# Mutating a nanobody against RsfS

The target is the bacterial ribosomal silencing factor RsfS.

Target sequence: MNNLDIAKAIGKAAQDKKASRLVIQDLRNRSDICDYQVVCSASSDRQTQAICSSIEEYLKKNLQVRPIAIEGKQTGHWILIDYGSVIVHVFLEEIRDYYALEDLWSDADLVHLED

Starting nanobody, numbered sequentially along the chain: QVQLVESGGGLVQAGDSLRLSCAASGRTLYIQAMAWFRQAPGKEREFVAAINLNDGSTYYADSVRGRFTISKDNAKNTVNLRMNSLKSEDTAIYYCAAGILALEPYLSDEEPYNYWGQGTQVTVSS

The two are predicted to dock like this:
């Protein structure tokens, strides 16, 4: 299973839990640290936590892939999920807006999920 | 994953100096900022100092400016806090924190930091 397939599966699992502002970035030509970054948001900390759980369960069940680490799940304000070459950010919307995090990804190459 | 381990805490007298170290291990290449926070008994955790690892810029709480210095050891994945002219109000558990983004105007907030150490106790007797 390649890293693009992992990133797309993460995106699908996040959409199943109604994640907002979902972005998948292709970083293979911009970063030595990871190939893809998946960013999404939710309106409550319970929803960010649910998105994180949906991603974990979906990837485990369908791809037999587990994260190296999960950070920030307890608060649900900014959840970081490390899948090695794919990094996932799940933000509480107000945290994403407060820190103007949209600007960090404004010039990246995007991966589009199929309708 | 990133793991942070603080060291160098202890019991000292007012006016003394002390040096804390924070050693980062694991996937440290994506860490862009590191900071020290502290928590005194019965109080909320508060910002002490931060360093932007990309350009070396440093930031300090007003209560420690001029007395504390944060620095990076370029030969290791280690960030240090040199604490001079210690006062009894500096008594606290000192926590190292690391963030994968250096969110410049917000380095004094806790939310930008994804990784936290277990803390090291500093006690300043008067």

All structures and binding outcomes here come from computation, not measurement.

## L101E+P112K

The predicted binding outcome for L101E+P112K, compared with the starting design, is a loss. In the nanobody's CDR3 loop, Leu101 originally touches target Trp78 and Leu104, and Pro112 touches target Tyr99. The mutant cannot be placed reliably, perhaps because charges suit this hydrophobic patch poorly.

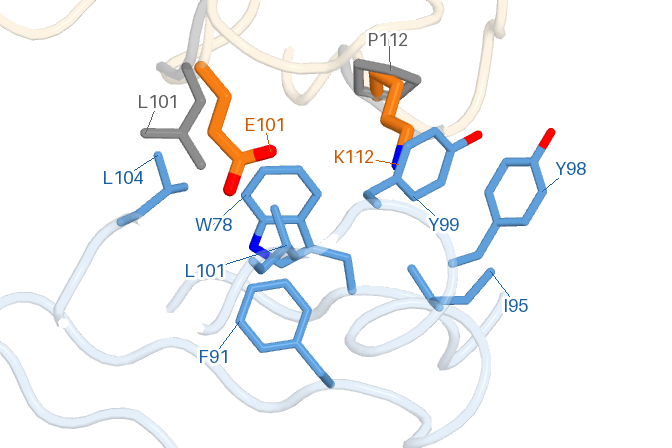
L101E+P112K overlaid on the earlier pose near target Trp78, Tyr99 and Leu104, with old side chains gray, new ones orange and target residues blue. Throughout, dashed lines are the polar contacts of just the one model drawn; the text follows the consensus of the predictions, so the two can differ.

## R27M+P112V

Evaluating R27M+P112V gives poorer predicted binding than the starting design, still the incumbent. Nanobody Arg27, in CDR1, forms a salt bridge with target Asp82 and a hydrogen bond to the target's Gly84 backbone. Methionine can replace neither, valine removes proline's backbone constraint, and no dependable pose emerges.

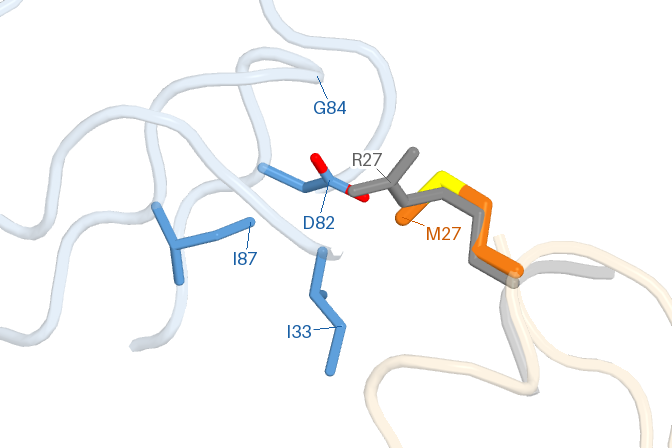
R27M near target Asp82 and Gly84.

## L101I+E111L

Owing to L101I+E111L, the modelled complex strengthens. Nanobody Ile101 keeps leucine's contacts and adds target Trp105. In CDR3, Leu111 gives up glutamate's hydrogen bond to target His77, retains Ile95 and Tyr99, and reaches Trp78. These largely nonpolar neighbours plausibly prefer leucine to a carboxylate, although either mutation could supply the gain. This design becomes the incumbent.

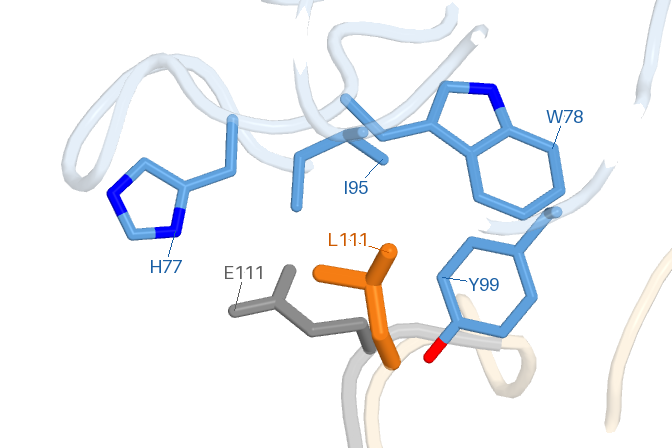
E111L among target His77, Trp78, Ile95 and Tyr99.

## R27Y+Y106D

Against the new incumbent, the computed outcome for R27Y+Y106D is a large loss, with no trustworthy pose. The nanobody surrenders both the charge that pairs with target Asp82 and the CDR3 ring lying against target Tyr98 and Tyr99.

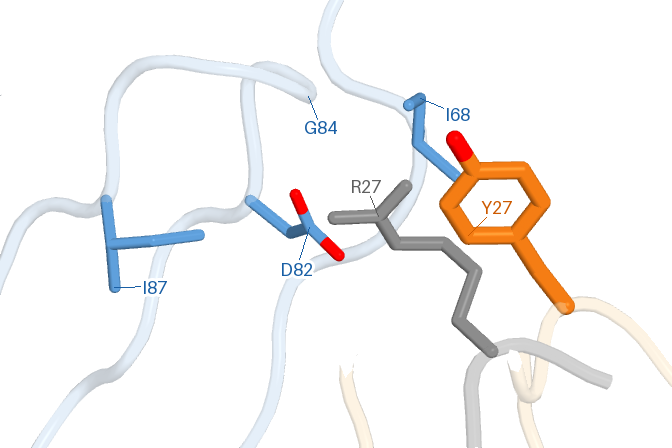
R27Y near target Ile68, Asp82 and Gly84.

## P112Y+N114R

Assessing P112Y+N114R points to much poorer predicted binding. The incumbent's Pro112 only grazes target Trp78 and Tyr99, while its Asn114, also in CDR3, meets target Leu80. Both replacements are larger and may crowd the interface, but the mutant's placement is too uncertain to tell.

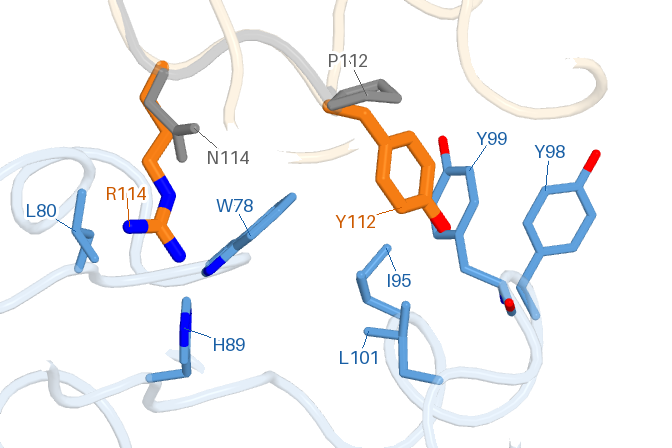
P112Y+N114R overlaid on the earlier pose near target Trp78, Leu80 and Tyr99.

## I31L+Y106F

With I31L+Y106F, the complex is predicted to strengthen. Nanobody position 31, in CDR1, makes no stable target contact before or after. Phe106 meets target Tyr98 and Tyr99 as tyrosine did, so the hydroxyl appears dispensable. Nanobody Arg27 gains contact with target Gly84, but these small changes do not clearly explain the improvement. Both mutations carry forward.

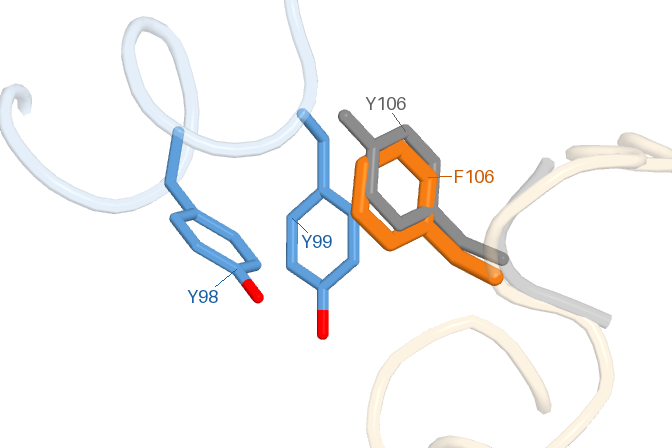
Y106F beside target Tyr98 and Tyr99.

## I100Q+F106V

The expected outcome for I100Q+F106V is a severe loss, and the binding geometry is unresolved. The incumbent's CDR3 residue Ile100 rests against target Leu80 and His89. Glutamine makes that position polar, while valine probably covers the target's Tyr98 and Tyr99 less well than a ring does.

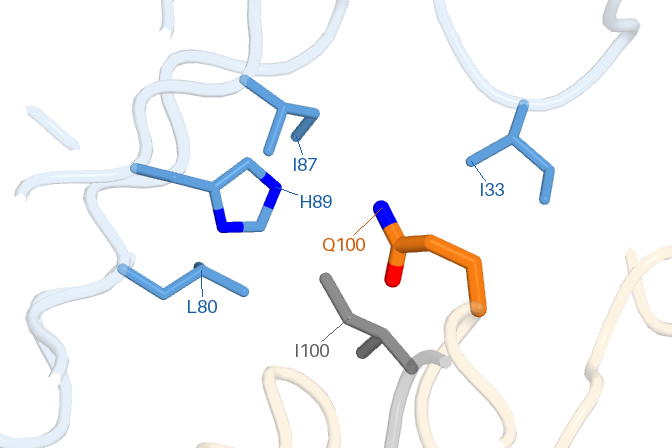
I100Q near target Leu80 and His89.

## D109N+L111Y

Assessing D109N+L111Y gives far weaker predicted binding, with no credible pose. In the incumbent's CDR3, Asp109 hydrogen-bonds to target Tyr99, and Leu111 sits among target Trp78, Ile95 and Tyr99. Neutral asparagine may be a poorer hydrogen-bond acceptor, or tyrosine may fit badly in leucine's place.

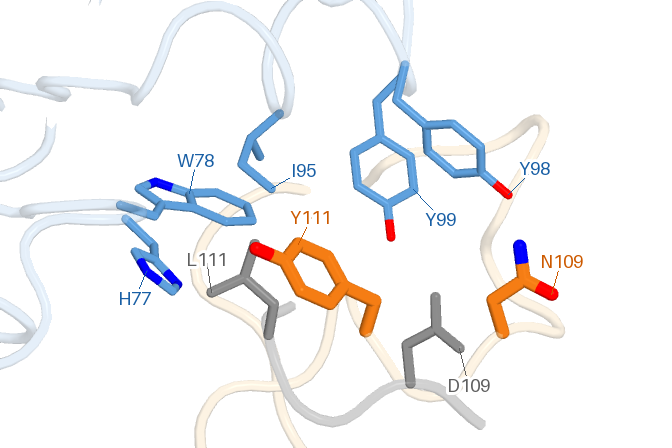
D109N+L111Y near target Trp78, Ile95 and Tyr99.

## Y30K+N114H

Through Y30K+N114H, the computed complex strengthens. In CDR1, Lys30 trades tyrosine's contacts with target Ile33 and Ile87, and its hydrogen bond to Asp82, for a salt bridge with target Asp32. Nanobody His114 keeps target Leu80, adds Glu71 and Trp78, and hydrogen-bonds to the Trp78 backbone. Charge pairing and a compact polar ring could both contribute.

Elsewhere, nanobody Arg27 and Gln32 gain target Ile68 and Ile33, respectively. Nanobody Ile100 loses target His89, and nanobody Ile101 exchanges target Trp78 and Leu104 for target Leu101. This design is the new incumbent.

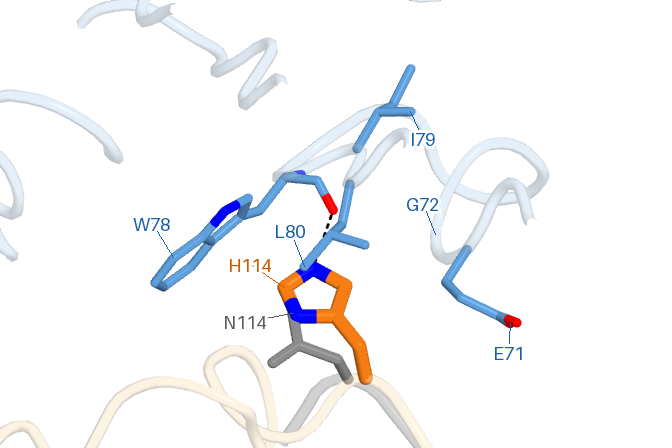
N114H beside target Glu71, Trp78 and Leu80.

## L111P+H114D

Relative to this incumbent, L111P+H114D gives a large predicted loss and no reliable placement. Proline shortens the nanobody side chain facing target Ile95 and Tyr99 and restricts the backbone. Aspartate replaces the ring at nanobody position 114 with a charge that target Glu71 may repel.

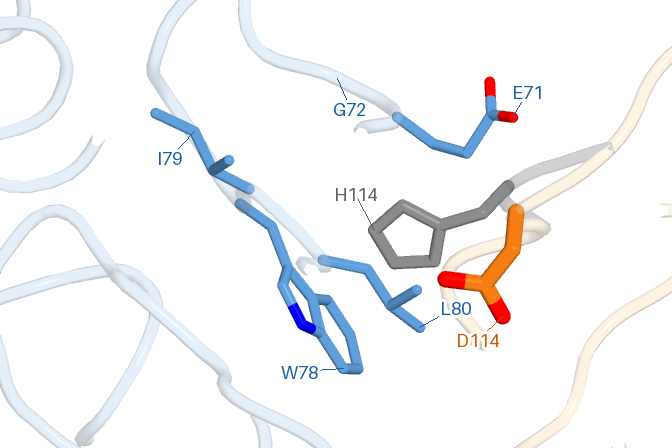
H114D overlaid on the earlier pose near target Glu71, Trp78 and Leu80.

## L103M+P112W

Calculations on L103M+P112W predict much poorer binding. The CDR3 residue Leu103 touches target Trp78, Tyr99 and Leu104, whereas methionine reaches only target Leu101. Nanobody Trp112 keeps proline's partners, target Trp78 and Tyr99, and adds target Phe91 and Leu101. Nanobody Ile101 also changes partners, so the added bulk may rearrange the loop unfavourably.

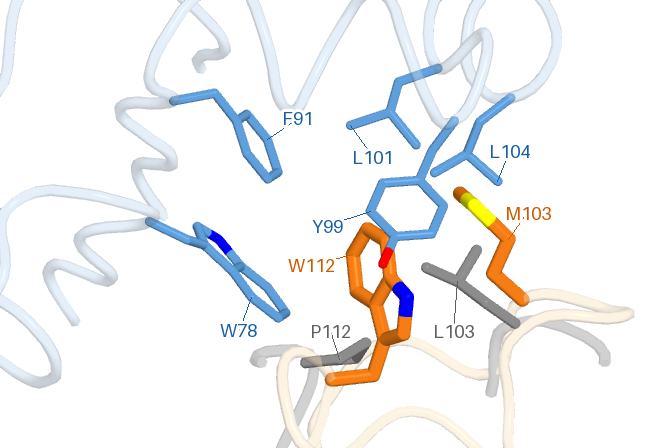
L103M+P112W among target Trp78, Phe91, Tyr99, Leu101 and Leu104.

## S108P+Y115K

Owing to S108P+Y115K, the complex is expected to weaken sharply, and its pose is uncertain. In the incumbent's CDR3, Ser108 has no persistent target contact, and Tyr115 lies against target Glu71. Lysine offers a complementary charge, but losing the ring or constraining the loop with proline may outweigh it.

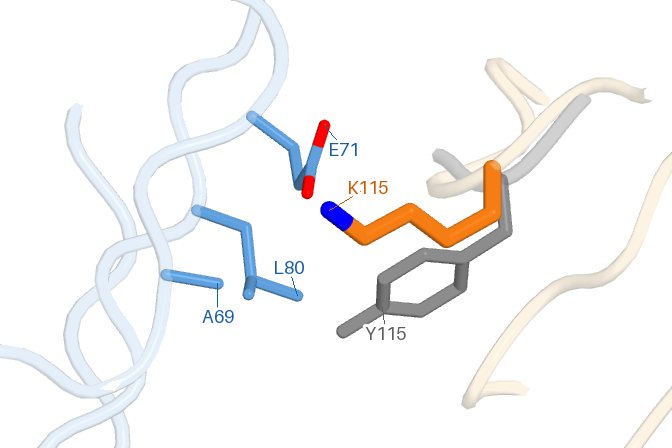
Y115K overlaid on the earlier pose near target Glu71 and Leu80.

## R27N+H114W

The modelled outcome for R27N+H114W is a loss. Nanobody Asn27 only brushes target Ile68 and Asp82, and nanobody Lys30 takes over arginine's bonds to target Asp82 and Gly84. Nanobody Trp114 retains histidine's neighbours but lacks its hydrogen bond to the target's Trp78 backbone. Either change could be responsible.

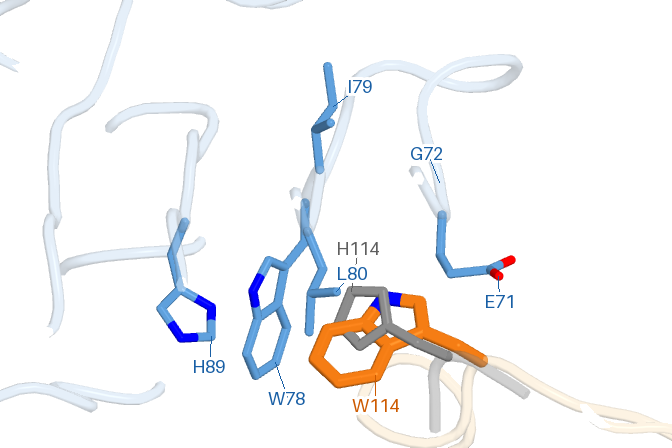
H114W beside target Glu71, Trp78 and Leu80.

## L111V+P112V

Evaluating L111V+P112V yields far poorer computed binding. Both valines touch target Trp78 and Tyr99, but nanobody position 111 no longer reaches target His77 or Ile95, plausibly because valine is shorter. Nanobody Arg27 also loses packing against target Ile68 and Asp82.

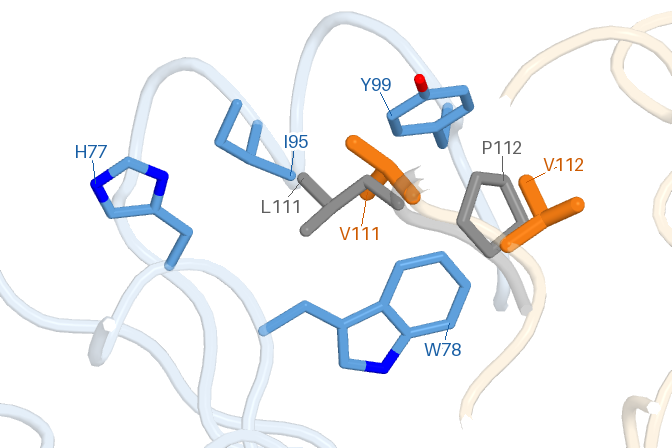
L111V+P112V near target His77, Trp78, Ile95 and Tyr99.

## L29P+P112S

With L29P+P112S, the predicted complex weakens greatly and has no well-defined pose. The incumbent's CDR1 residue Leu29 makes only glancing contact with target Ile33, Asp82 and Ile87. Adding proline to one loop and removing it from another may therefore matter mainly through backbone shape.

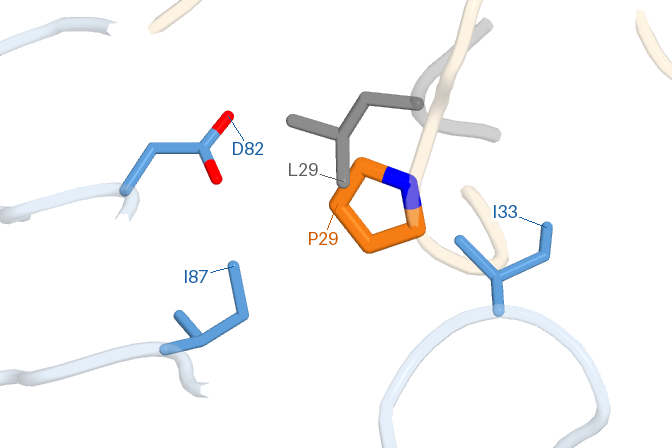
L29P near target Ile33, Asp82 and Ile87.

## K30R+F106Y

The computed outcome for K30R+F106Y is a wash, so the incumbent stays. Nanobody Arg30 leaves target Asp32, touches Ile33, and bonds to Asp82 and the Gly84 backbone, while nanobody Arg27 loses its own Gly84 hydrogen bond. Nanobody Tyr106 keeps both target tyrosines and adds a hydrogen bond to the Tyr98 backbone. New bonds may simply offset lost ones.

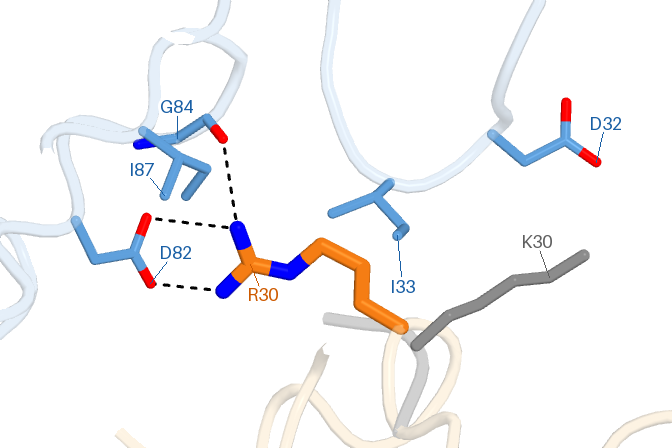
K30R near target Asp32, Ile33, Asp82 and Gly84.

## L111V+Y115R

Examining L111V+Y115R points to much weaker predicted binding, without a convincing pose. Valine again shortens the side chain facing target Ile95, and arginine replaces the ring beside target Glu71. As with lysine, an opposite charge there does not rescue the pair.

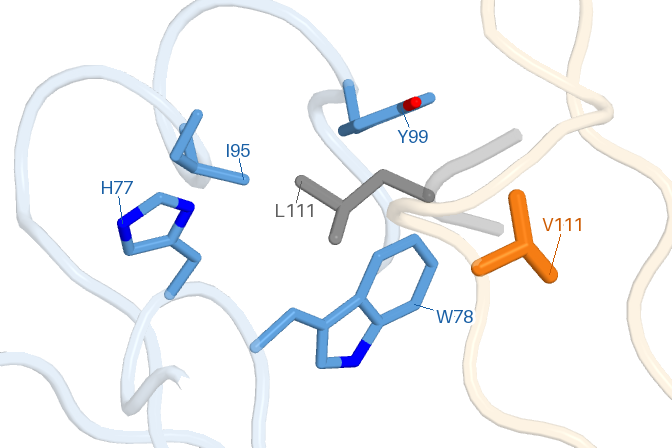
L111V near target Trp78, Ile95 and Tyr99.

## I101W+P112L

Owing to I101W+P112L, the modelled complex weakens substantially. Nanobody Trp101 exchanges target Leu101 and Trp105 for Gln37, Trp78, His89 and Leu104. Nanobody Leu112 keeps target Trp78 but loses Tyr99. The large indole finds new partners, possibly at the expense of the loop's overall fit.

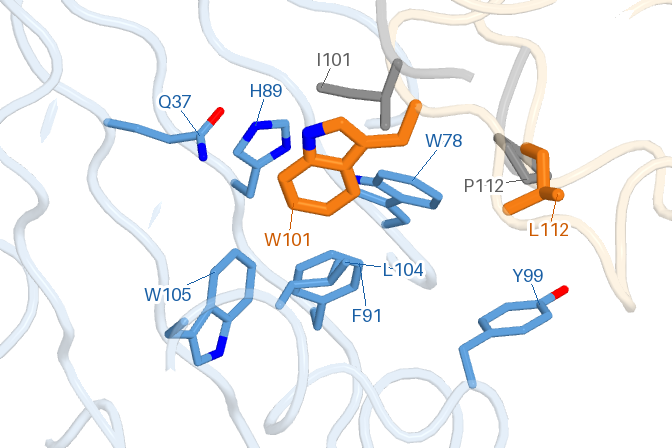
I101W+P112L near target Gln37, Trp78, His89, Tyr99 and Leu104.

## What the predictions favour for RsfS

The best design combines Y30K+I31L+L101I+Y106F+E111L+N114H. It is predicted to bind far better than the starting nanobody, with a confidently modelled interface.

Final sequence: QVQLVESGGGLVQAGDSLRLSCAASGRTLKLQAMAWFRQAPGKEREFVAAINLNDGSTYYADSVRGRFTISKDNAKNTVNLRMNSLKSEDTAIYYCAAGIIALEPFLSDELPYHYWGQGTQVTVSS

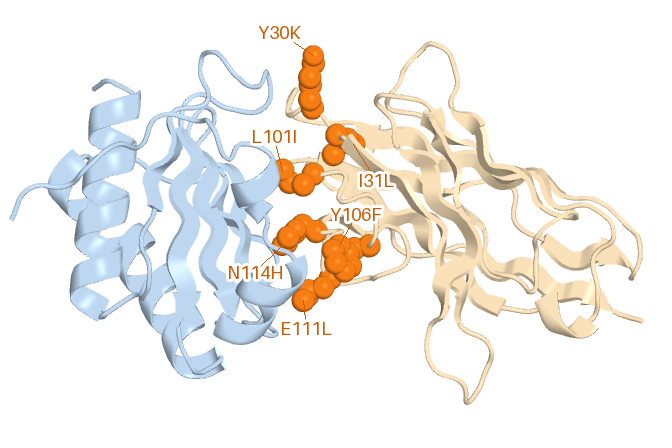
The final complex, with the target pale blue, the nanobody pale orange and mutated side chains as orange spheres.

Because mutations come in pairs, preferences at single positions remain inferences. In CDR3, the predictions favour medium-sized aliphatic residues at 100, 101, 103 and 111, covering the target surface around Trp78, Leu80, Ile95, Tyr99 and Leu101. They also favour an aromatic ring at nanobody position 106, against target Tyr98 and Tyr99, and retention of nanobody Pro112: every design replacing it fares worse.

The favoured polar contacts join nanobody Arg27 to target Asp82 and Gly84, Lys30 to target Asp32, Asp109 to target Tyr99, and His114 to the target's Trp78 backbone. Nanobody Tyr115 appears best retained beside target Glu71.

The predictions discourage charges on the hydrophobic patch, new prolines in the loops, shortening nanobody Leu111, and substituting tryptophan, even where it adds contacts.